# Designing an antibody Fv against an NTF2 family protein

Target, a nuclear transport factor 2 (NTF2) family protein from Pinirhizobacter soli: MKYLAVAAALLTLSVAHQGQAAESCVTATEHSEVAIQQLEESWSRAYWTGDTAFLQCLYAPKLLSADSRGKLTSKEDDIASSLKNRGKQWTSNQHAYQRTIKIFGNTAVATSFKGDDAHGFRVTDIYEYDGKQWHAIFSQDTKY

Starting Fv: VH: QVQLVESGPGRVKPSQTLSLTCTVSGDSVSDIDYEWNWIRQPAGKELEWIGRIDSFGSAIYNPSLKSRVTISVDRSKNEFSLTLNSVTAADTAVYFCGRNFGGPYFDYWGQGTLVTVSS VL: AIQMTQSPSTLSASVGDRVTITCRASQDIRFLLAWYQQKPGKAPKLLIYDISTLQSGVPTRFSGSGSGTEFTLTISSLQPDDFASYYCQQSLDHATFGRGTKVEIK

Predicted structure:
Amino acid sequence: MKYLAVAAALLTLSVAHQGQAAESCVTATEHSEVAIQQLEESWSRAYWTGDTAFLQCLYAPKLLSADSRGKLTSKEDDIASSLKNRGKQWTSNQHAYQRTIKIFGNTAVATSFKGDDAHGFRVTDIYEYDGKQWHAIFSQDTKY
Amino acid sequence: QVQLVESGPGRVKPSQTLSLTCTVSGDSVSDIDYEWNWIRQPAGKELEWIGRIDSFGSAIYNPSLKSRVTISVDRSKNEFSLTLNSVTAADTAVYFCGRNFGGPYFDYWGQGTLVTVSS
Amino acid sequence: AIQMTQSPSTLSASVGDRVTITCRASQDIRFLLAWYQQKPGKAPKLLIYDISTLQSGVPTRFSGSGSGTEFTLTISSLQPDDFASYYCQQSLDHATFGRGTKVEIK
Repeated sequence: MKYLAVAAALLTLSVAHQGQAAESCVTATEHSEVAIQQLEESWSRAYWTGDTAFLQCLYAPKLLSADSRGKLTSKEDDIASSLKNRGKQWTSNQHAYQRTIKIFGNTAVATSFKGDDAHGFRVTDIYEYDGKQWHAIFSQDTKY
Repeated sequence: QVQLVESGPGRVKPSQTLSLTCTVSGDSVSDIDYEWNWIRQPAGKELEWIGRIDSFGSAIYNPSLKSRVTISVDRSKNEFSLTLNSVTAADTAVYFCGRNFGGPYFDYWGQGTLVTVSS
Repeated sequence: AIQMTQSPSTLSASVGDRVTITCRASQDIRFLLAWYQQKPGKAPKLLIYDISTLQSGVPTRFSGSGSGTEFTLTISSLQPDDFASYYCQQSLDHATFGRGTKVEIK
């Protein structure tokens, strides 16, 4: 009930943006590091469970990604790649740790490690604030 | 080098449970980059993907088999396993374990093990 | 499920021939297509992934092309080691395979 009321209030204050249908999608509206941290967690959940509706909302049309093999992919490619995860239950052991977030005007950079002591990679994500909310514009996984 | 080796019984009676194990060497089932798969091939027929499990123990199954299949991982033994319940003659096949990296295509395969479902 | 229609089912060829095998997906699978070689009694061997990326150790006479729903595996000059069955596989969703193409000696 409270979340629906808050979402409705946010919708009434929002300026219409690209890719929104009759109901606005919401990523993160606060211009803050806390908002980016929450968005990083939501991104992981959405990707690793195949929540394509949230990914459609999160990803800017210009998204560019580089996976741990070095392959470059687009928004549509990354949404398609998430389909292999449909039906997974989300668990907190999809570990991201040592997160660092820095905001440079309307650009945010988030880095973290994923995996464990023996096997993992560094993730770098970049977001752009469009005046109302944050959208992902870049992601790179670097294996080390 | 990475090797995958299937082990388990070669024959299972109808209505019983098929259980197979894949032993992984030269690599770790805990590596976040890889997922571990079961694929089968009935004689003279198509390859059929059964399911996979990631390094965190989260599994995805072929919808046609989902009600009967379980895949699990044993990190201490560096193994993953397949359980297929209520088998019939239609489950007779060569069973392969396989690894994927990135997209779900399989760059390493075990040699395969024939499982015959018969009384 | 995404169906993969592979043609031809059997192909007779001689050493040195250019061989072309086609695979059609029942929907757009973007770049998410792989090709495998399988010899009797053996596991499949990955040849090509992401349409055209050659797996390490695979001879350059193998190549892949296509987009969307139509894909081609080409062997530019068939060698004795290439007489085998070939399968395409989509990786957009729950993996599905073509029925295979058997390449036989003419």

The site includes a helical stretch from Glu76 to Lys84, loop residues Arg69, Lys88 and His119, and strand residues Asp67, Lys71 and Lys143. Target residues carry no prefix, while H: and L: mark the binder's heavy and light chains, each numbered sequentially. All structures here are computational predictions, and outcomes come from evaluating their interfaces rather than from measurement.

## Heavy-chain loops near His119

Q: Trial 1 makes H:Ser28Arg in CDR-H1, where the serine only grazes His119. What does a longer side chain do?

A: Predicted affinity is essentially unchanged, and the starting design remains the running best. The arginine rests against His119, but this contact apparently adds little.

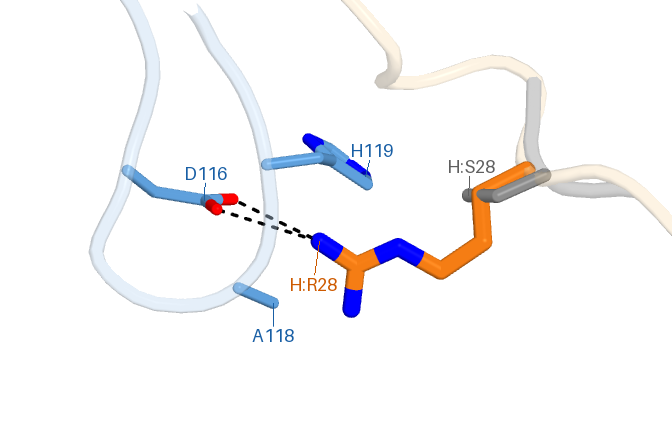
H:Ser28Arg near Asp116, Ala118 and His119, with the old side chain gray, the new one orange and target residues blue. These views use one predicted model apiece and draw its polar contacts as dashes; the text follows the consensus of the predictions, so the two can differ.

Q: Trial 2 makes H:Asp31Ser/H:Phe56Leu. The aspartate touches His119 and forms a salt bridge with Lys143, while the CDR-H2 phenylalanine lies against Asn93 and Gln94. How does the pair fare?

A: The predicted loss is large, and the model cannot place the binder reliably. Losing the charge pair, the broad aromatic surface or both could be responsible.

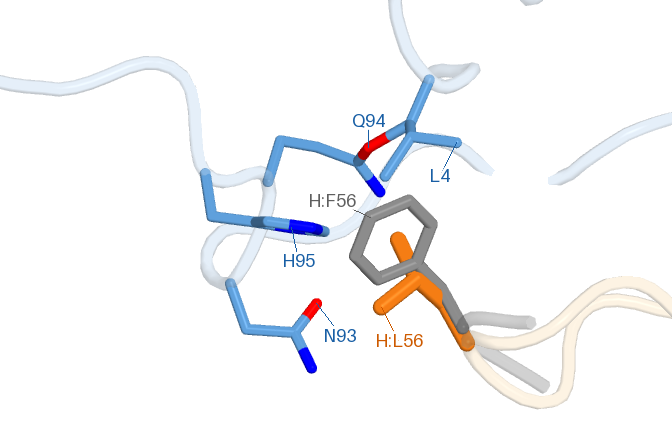
H:Phe56Leu with Leu4, Asn93, Gln94 and His95.

## Around the Glu76–Lys84 helix

Q: Trial 3 makes H:Phe101Pro/L:Leu92Phe. The CDR-H3 phenylalanine rests on Arg69, and the CDR-L3 leucine on Ala80 and Leu83. What follows?

A: The modelled interaction gets weaker. The binder shifts, H:Pro101 only brushes Lys84, and H:Ile32 leaves Lys114 and Gly115. L:Phe92 keeps Leu83 and gains a backbone hydrogen bond to Arg86. The missing ring against Arg69 may matter, as may the extra bulk at the helix.

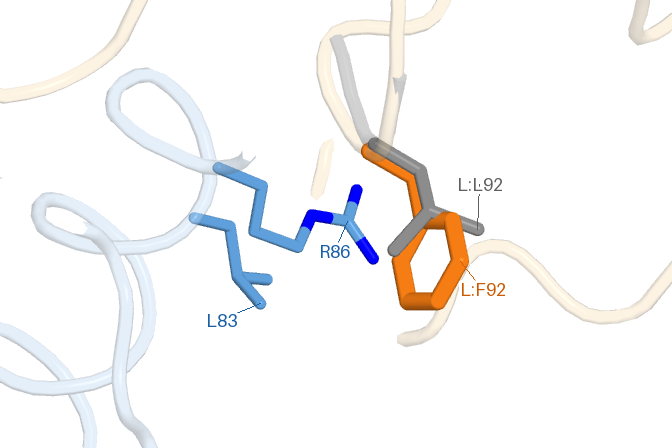
L:Leu92Phe with Leu83 and Arg86, the old binder overlaid on the new pose.

Q: Trial 4 makes L:Arg30Phe in CDR-L1. The arginine lies against Glu76 and Asp77 and forms a salt bridge with the latter. What does an aromatic ring do here?

A: Predicted affinity falls. The pose moves, the ring meets Leu10, and H:Tyr105 loses its hydrogen bond to Arg69. A neutral ring probably cannot replace a positive charge beside this acidic patch.

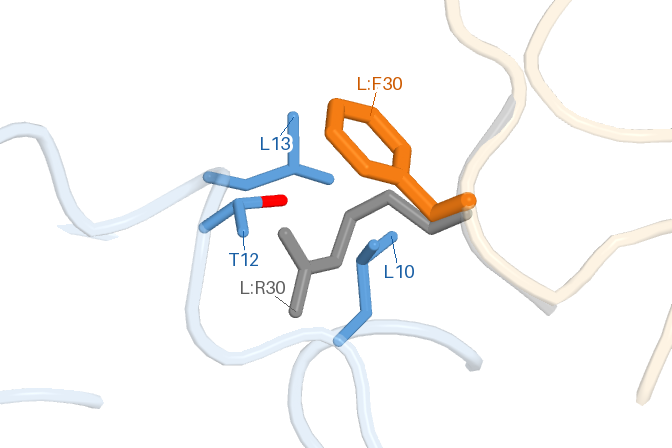
L:Arg30Phe with Leu10, Thr12 and Leu13, the old binder overlaid on the new pose.

Q: Trial 5 makes H:Pro104Gly in CDR-H3, where the proline presses against Lys84. What is the effect?

A: Predicted affinity rises, making this the running best. Glycine has no lasting target contact, while H:Ser28 settles against His119 and H:Asp33 loses its packing on Lys143. These contacts do not clearly explain the gain, but removing proline's backbone constraint may let the loop sit more comfortably.

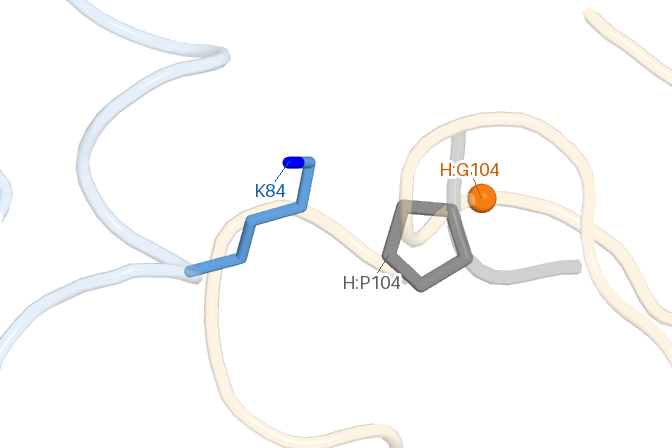
H:Pro104Gly beside Lys84.

Q: Trial 6 makes H:Glu35Tyr, replacing a CDR-H1 glutamate that forms a salt bridge with Lys88. How does the design respond?

A: It is predicted to bind far worse, and no dependable pose emerges. Tyrosine removes a negative charge near Lys84 and Lys88, and its ring may also fit poorly.

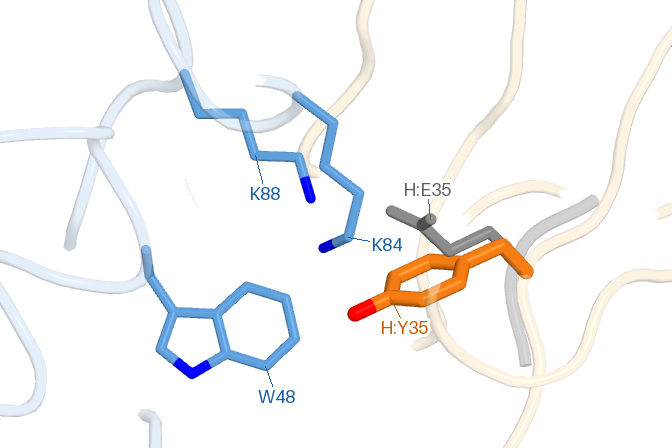
H:Glu35Tyr with Trp48, Lys84 and Lys88, the variant overlaid on the earlier pose.

Q: Trial 7 makes L:Arg30Lys. In the running best, the arginine touches Glu76 and Ala80 and pairs with Asp77. Are the two positive residues interchangeable?

A: The modelled interaction gets weaker. Lysine keeps only Ala80, and the salt bridge between L:Asp50 and Arg69 also disappears. Charge alone seems insufficient: arginine's longer reach and flat, hydrogen-bonding tip probably suit Asp77 better.

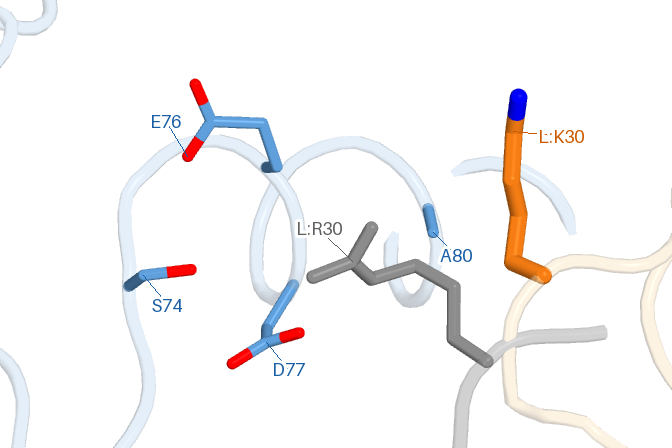
L:Arg30Lys with Ser74, Glu76, Asp77 and Ala80.

Q: Trial 8 makes L:Asp93Gly/L:Ala95Val in CDR-L3. The aspartate forms a salt bridge with Arg86, and the alanine has no consistent target contact. What results?

A: There is a predicted gain, and both edits join the running best. L:Gly93 skims Leu83 and Lys84, L:Val95 stays off the target, and H:Glu35 and H:Arg52 pack against Lys84. A better fit around that lysine may outweigh the lost salt bridge, though neither edit can be credited alone.

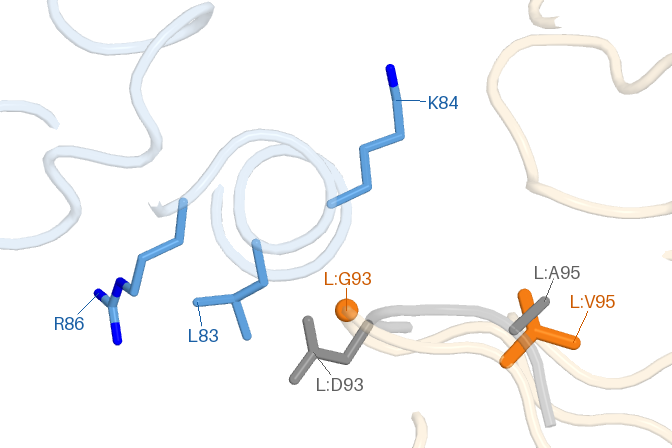
L:Asp93Gly/L:Ala95Val with Leu83, Lys84 and Arg86.

## The lysines, Arg69 and their neighbours

Q: Trial 9 makes H:Ser58Asp/L:Leu32Glu. The CDR-H2 serine touches Lys88, and the CDR-L1 leucine covers Ala80. What do acids do near these lysines?

A: Predicted affinity falls sharply. H:Asp58 touches Lys88 without forming a salt bridge. L:Glu32 pairs with Lys84 but gives up Ala80, and H:Glu35 loses its packing on Lys84. Both lysines already have acidic partners, so additional acids may not repay the cost of shedding their water.

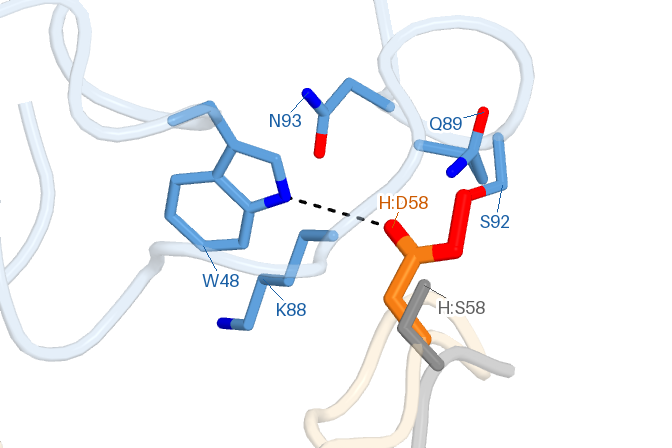
H:Ser58Asp with Trp48, Lys88, Gln89, Ser92 and Asn93.

Q: Trial 10 makes H:Arg99Phe in CDR-H3, where the arginine sits close to the similarly charged Arg69. What does removing that charge do?

A: The design is predicted to bind much worse, and its placement becomes uncertain. The target contacts do not explain this. The arginine may help shape the binder's own loop.

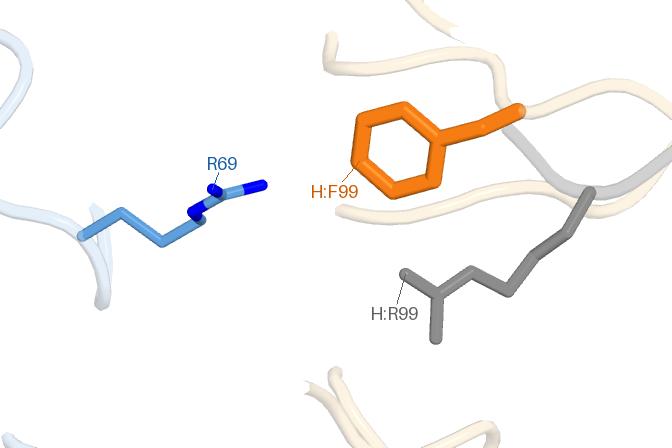
H:Arg99Phe near Arg69.

Q: Trial 11 makes H:Phe56Asp/L:Phe31Tyr. The heavy-chain ring now lies against Trp48, Asn93 and Gln94, and the CDR-L1 ring against Lys71 and Asp77. What happens?

A: A large predicted loss follows, with no trustworthy pose. Aspartate is a poor chemical substitute for a ring resting on tryptophan, but the tyrosine could also contribute.

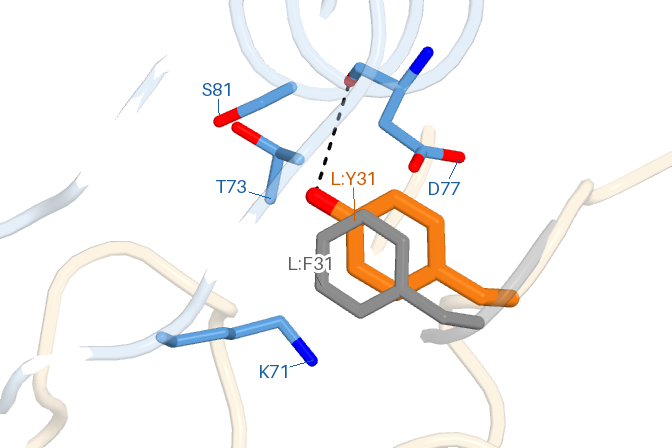
L:Phe31Tyr with Lys71, Thr73, Asp77 and Ser81.

Q: Trial 12 makes H:Glu35Asp/L:Arg30Glu. The glutamate now pairs with Lys84 and Lys88, and the arginine pairs with Asp77 and touches Ala80. How do a shorter acid and a reversed charge fare?

A: The modelled interaction gets far weaker. The binder shifts, H:Asp35 pairs only with Lys84, L:Glu30 lands on Leu83, and H:Asp33 loses its salt bridge to Lys143. Repulsion from Asp77 would fit the other results at L:Arg30, though the shorter acid may share responsibility.

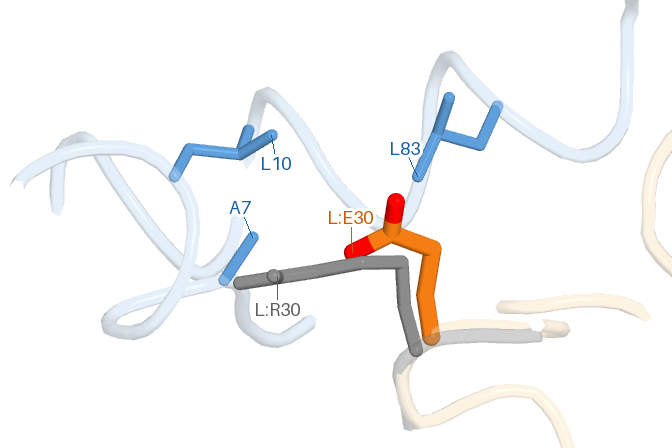
L:Arg30Glu with Ala7, Leu10 and Leu83, the old binder overlaid on the new pose.

Q: Trial 13 makes H:Ile60Leu/L:Phe31Tyr. The CDR-H2 isoleucine rests on Lys88, and the phenylalanine on Lys71 and Asp77. What comes of these conservative edits?

A: Predicted affinity falls steeply. Both new residues keep the old contacts and leucine adds Gly87, although H:Glu35 loses its packing on Lys84. That hardly explains so large a loss. L:Tyr31 also appears in trial 11, making its hydroxyl a suspect, but it is never tested alone.

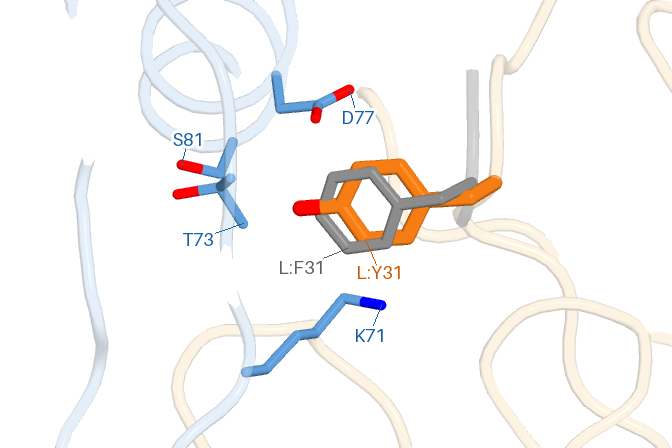
L:Phe31Tyr beside Lys71, Thr73, Asp77 and Ser81.

Q: Trial 14 makes H:Phe101Leu/H:Asp107Pro in CDR-H3. The phenylalanine covers Asp67 and Arg69, and the aspartate forms a salt bridge with Arg69. What is the outcome?

A: The predicted loss is large. Leucine retains only Arg69, and proline makes no stable target contact. Arg69 loses both an aromatic neighbour and a countercharge, and proline may also distort the loop's base.

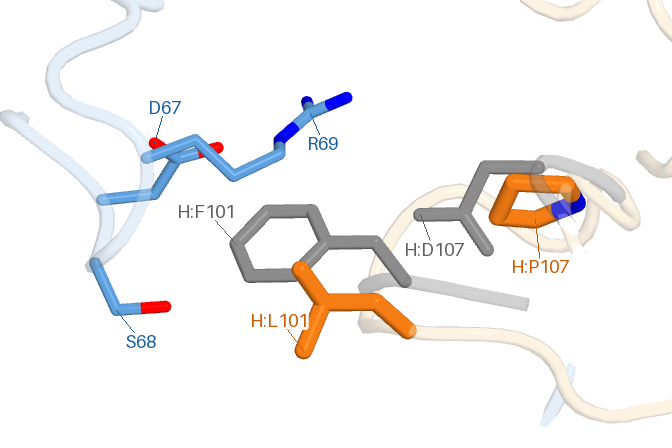
H:Phe101Leu/H:Asp107Pro with Asp67, Ser68 and Arg69.

Q: Trial 15 makes H:Ser30Asn/H:Gly104Arg. The CDR-H1 serine lightly touches Asp116 and His119, and the glycine has no persistent contact. What do larger side chains do?

A: The design is predicted to bind better and becomes the running best. H:Asn30 packs against His119, H:Arg104 forms a salt bridge with Asp67, and H:Ile32 gains Trp48 and Gly120. These additions may outweigh the lost salt bridges from H:Glu35 to Lys88 and L:Asp50 to Lys71, though the edits cannot be separated. Since arginine is accommodated, the gain in trial 5 probably reflects removing proline more than a need for a small residue.

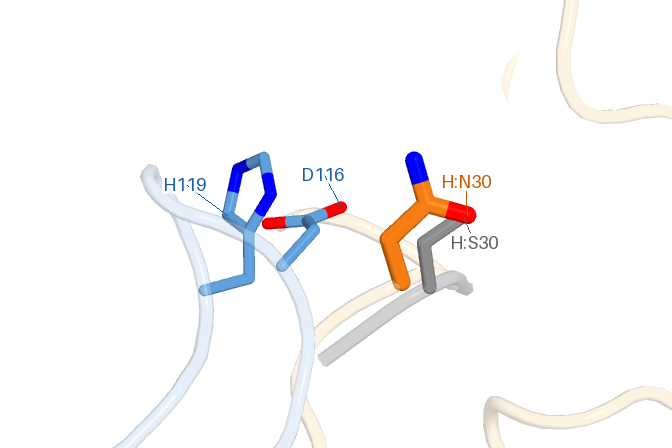
H:Ser30Asn with Asp116 and His119.

## The whole interface

The overall best design carries H:Ser30Asn/H:Pro104Arg/L:Asp93Gly/L:Ala95Val. It is predicted to bind far better than the start, with a confidently modelled interface.

Final Fv: VH: QVQLVESGPGRVKPSQTLSLTCTVSGDSVNDIDYEWNWIRQPAGKELEWIGRIDSFGSAIYNPSLKSRVTISVDRSKNEFSLTLNSVTAADTAVYFCGRNFGGRYFDYWGQGTLVTVSS VL: AIQMTQSPSTLSASVGDRVTITCRASQDIRFLLAWYQQKPGKAPKLLIYDISTLQSGVPTRFSGSGSGTEFTLTISSLQPDDFASYYCQQSLGHVTFGRGTKVEIK

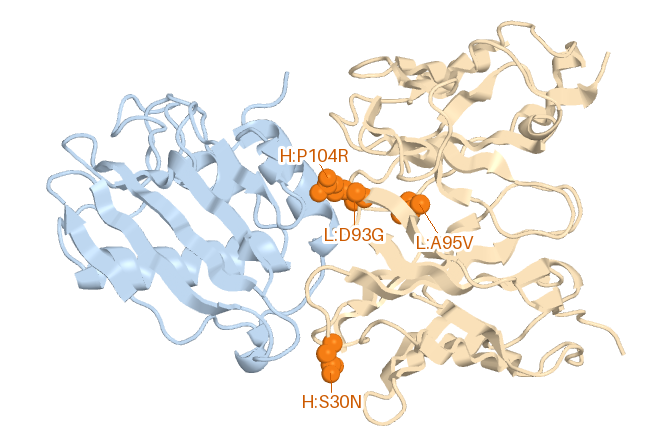
The final complex, with the target pale blue, the binder pale orange and side chains that differ from the start as orange spheres.

The predictions favor well-placed charges: L:Arg30 at Asp77 and H:Glu35 near Lys84, along with H:Arg99, whose role is unexplained. Single edits support all three. The best model also pairs H:Arg104 with Asp67, H:Asp107 with Arg69, H:Asp54 with Lys88, and H:Asp31 and H:Asp33 with Lys143.

Paired edits suggest keeping phenylalanine at H:56 against Trp48, at H:101 against Arg69 and at L:31 against Lys71. Aliphatic side chains provide further packing, with H:Ile32 on Phe121, H:Ile60 on Lys88, and L:Leu32 and L:Leu92 on the helix at Ala80.

The predictions disfavor proline at H:104, every tested replacement of L:Arg30, and adding acids at H:58 and L:32 together. Conservative edits are not automatically safe here, and a new salt bridge does not guarantee a predicted gain.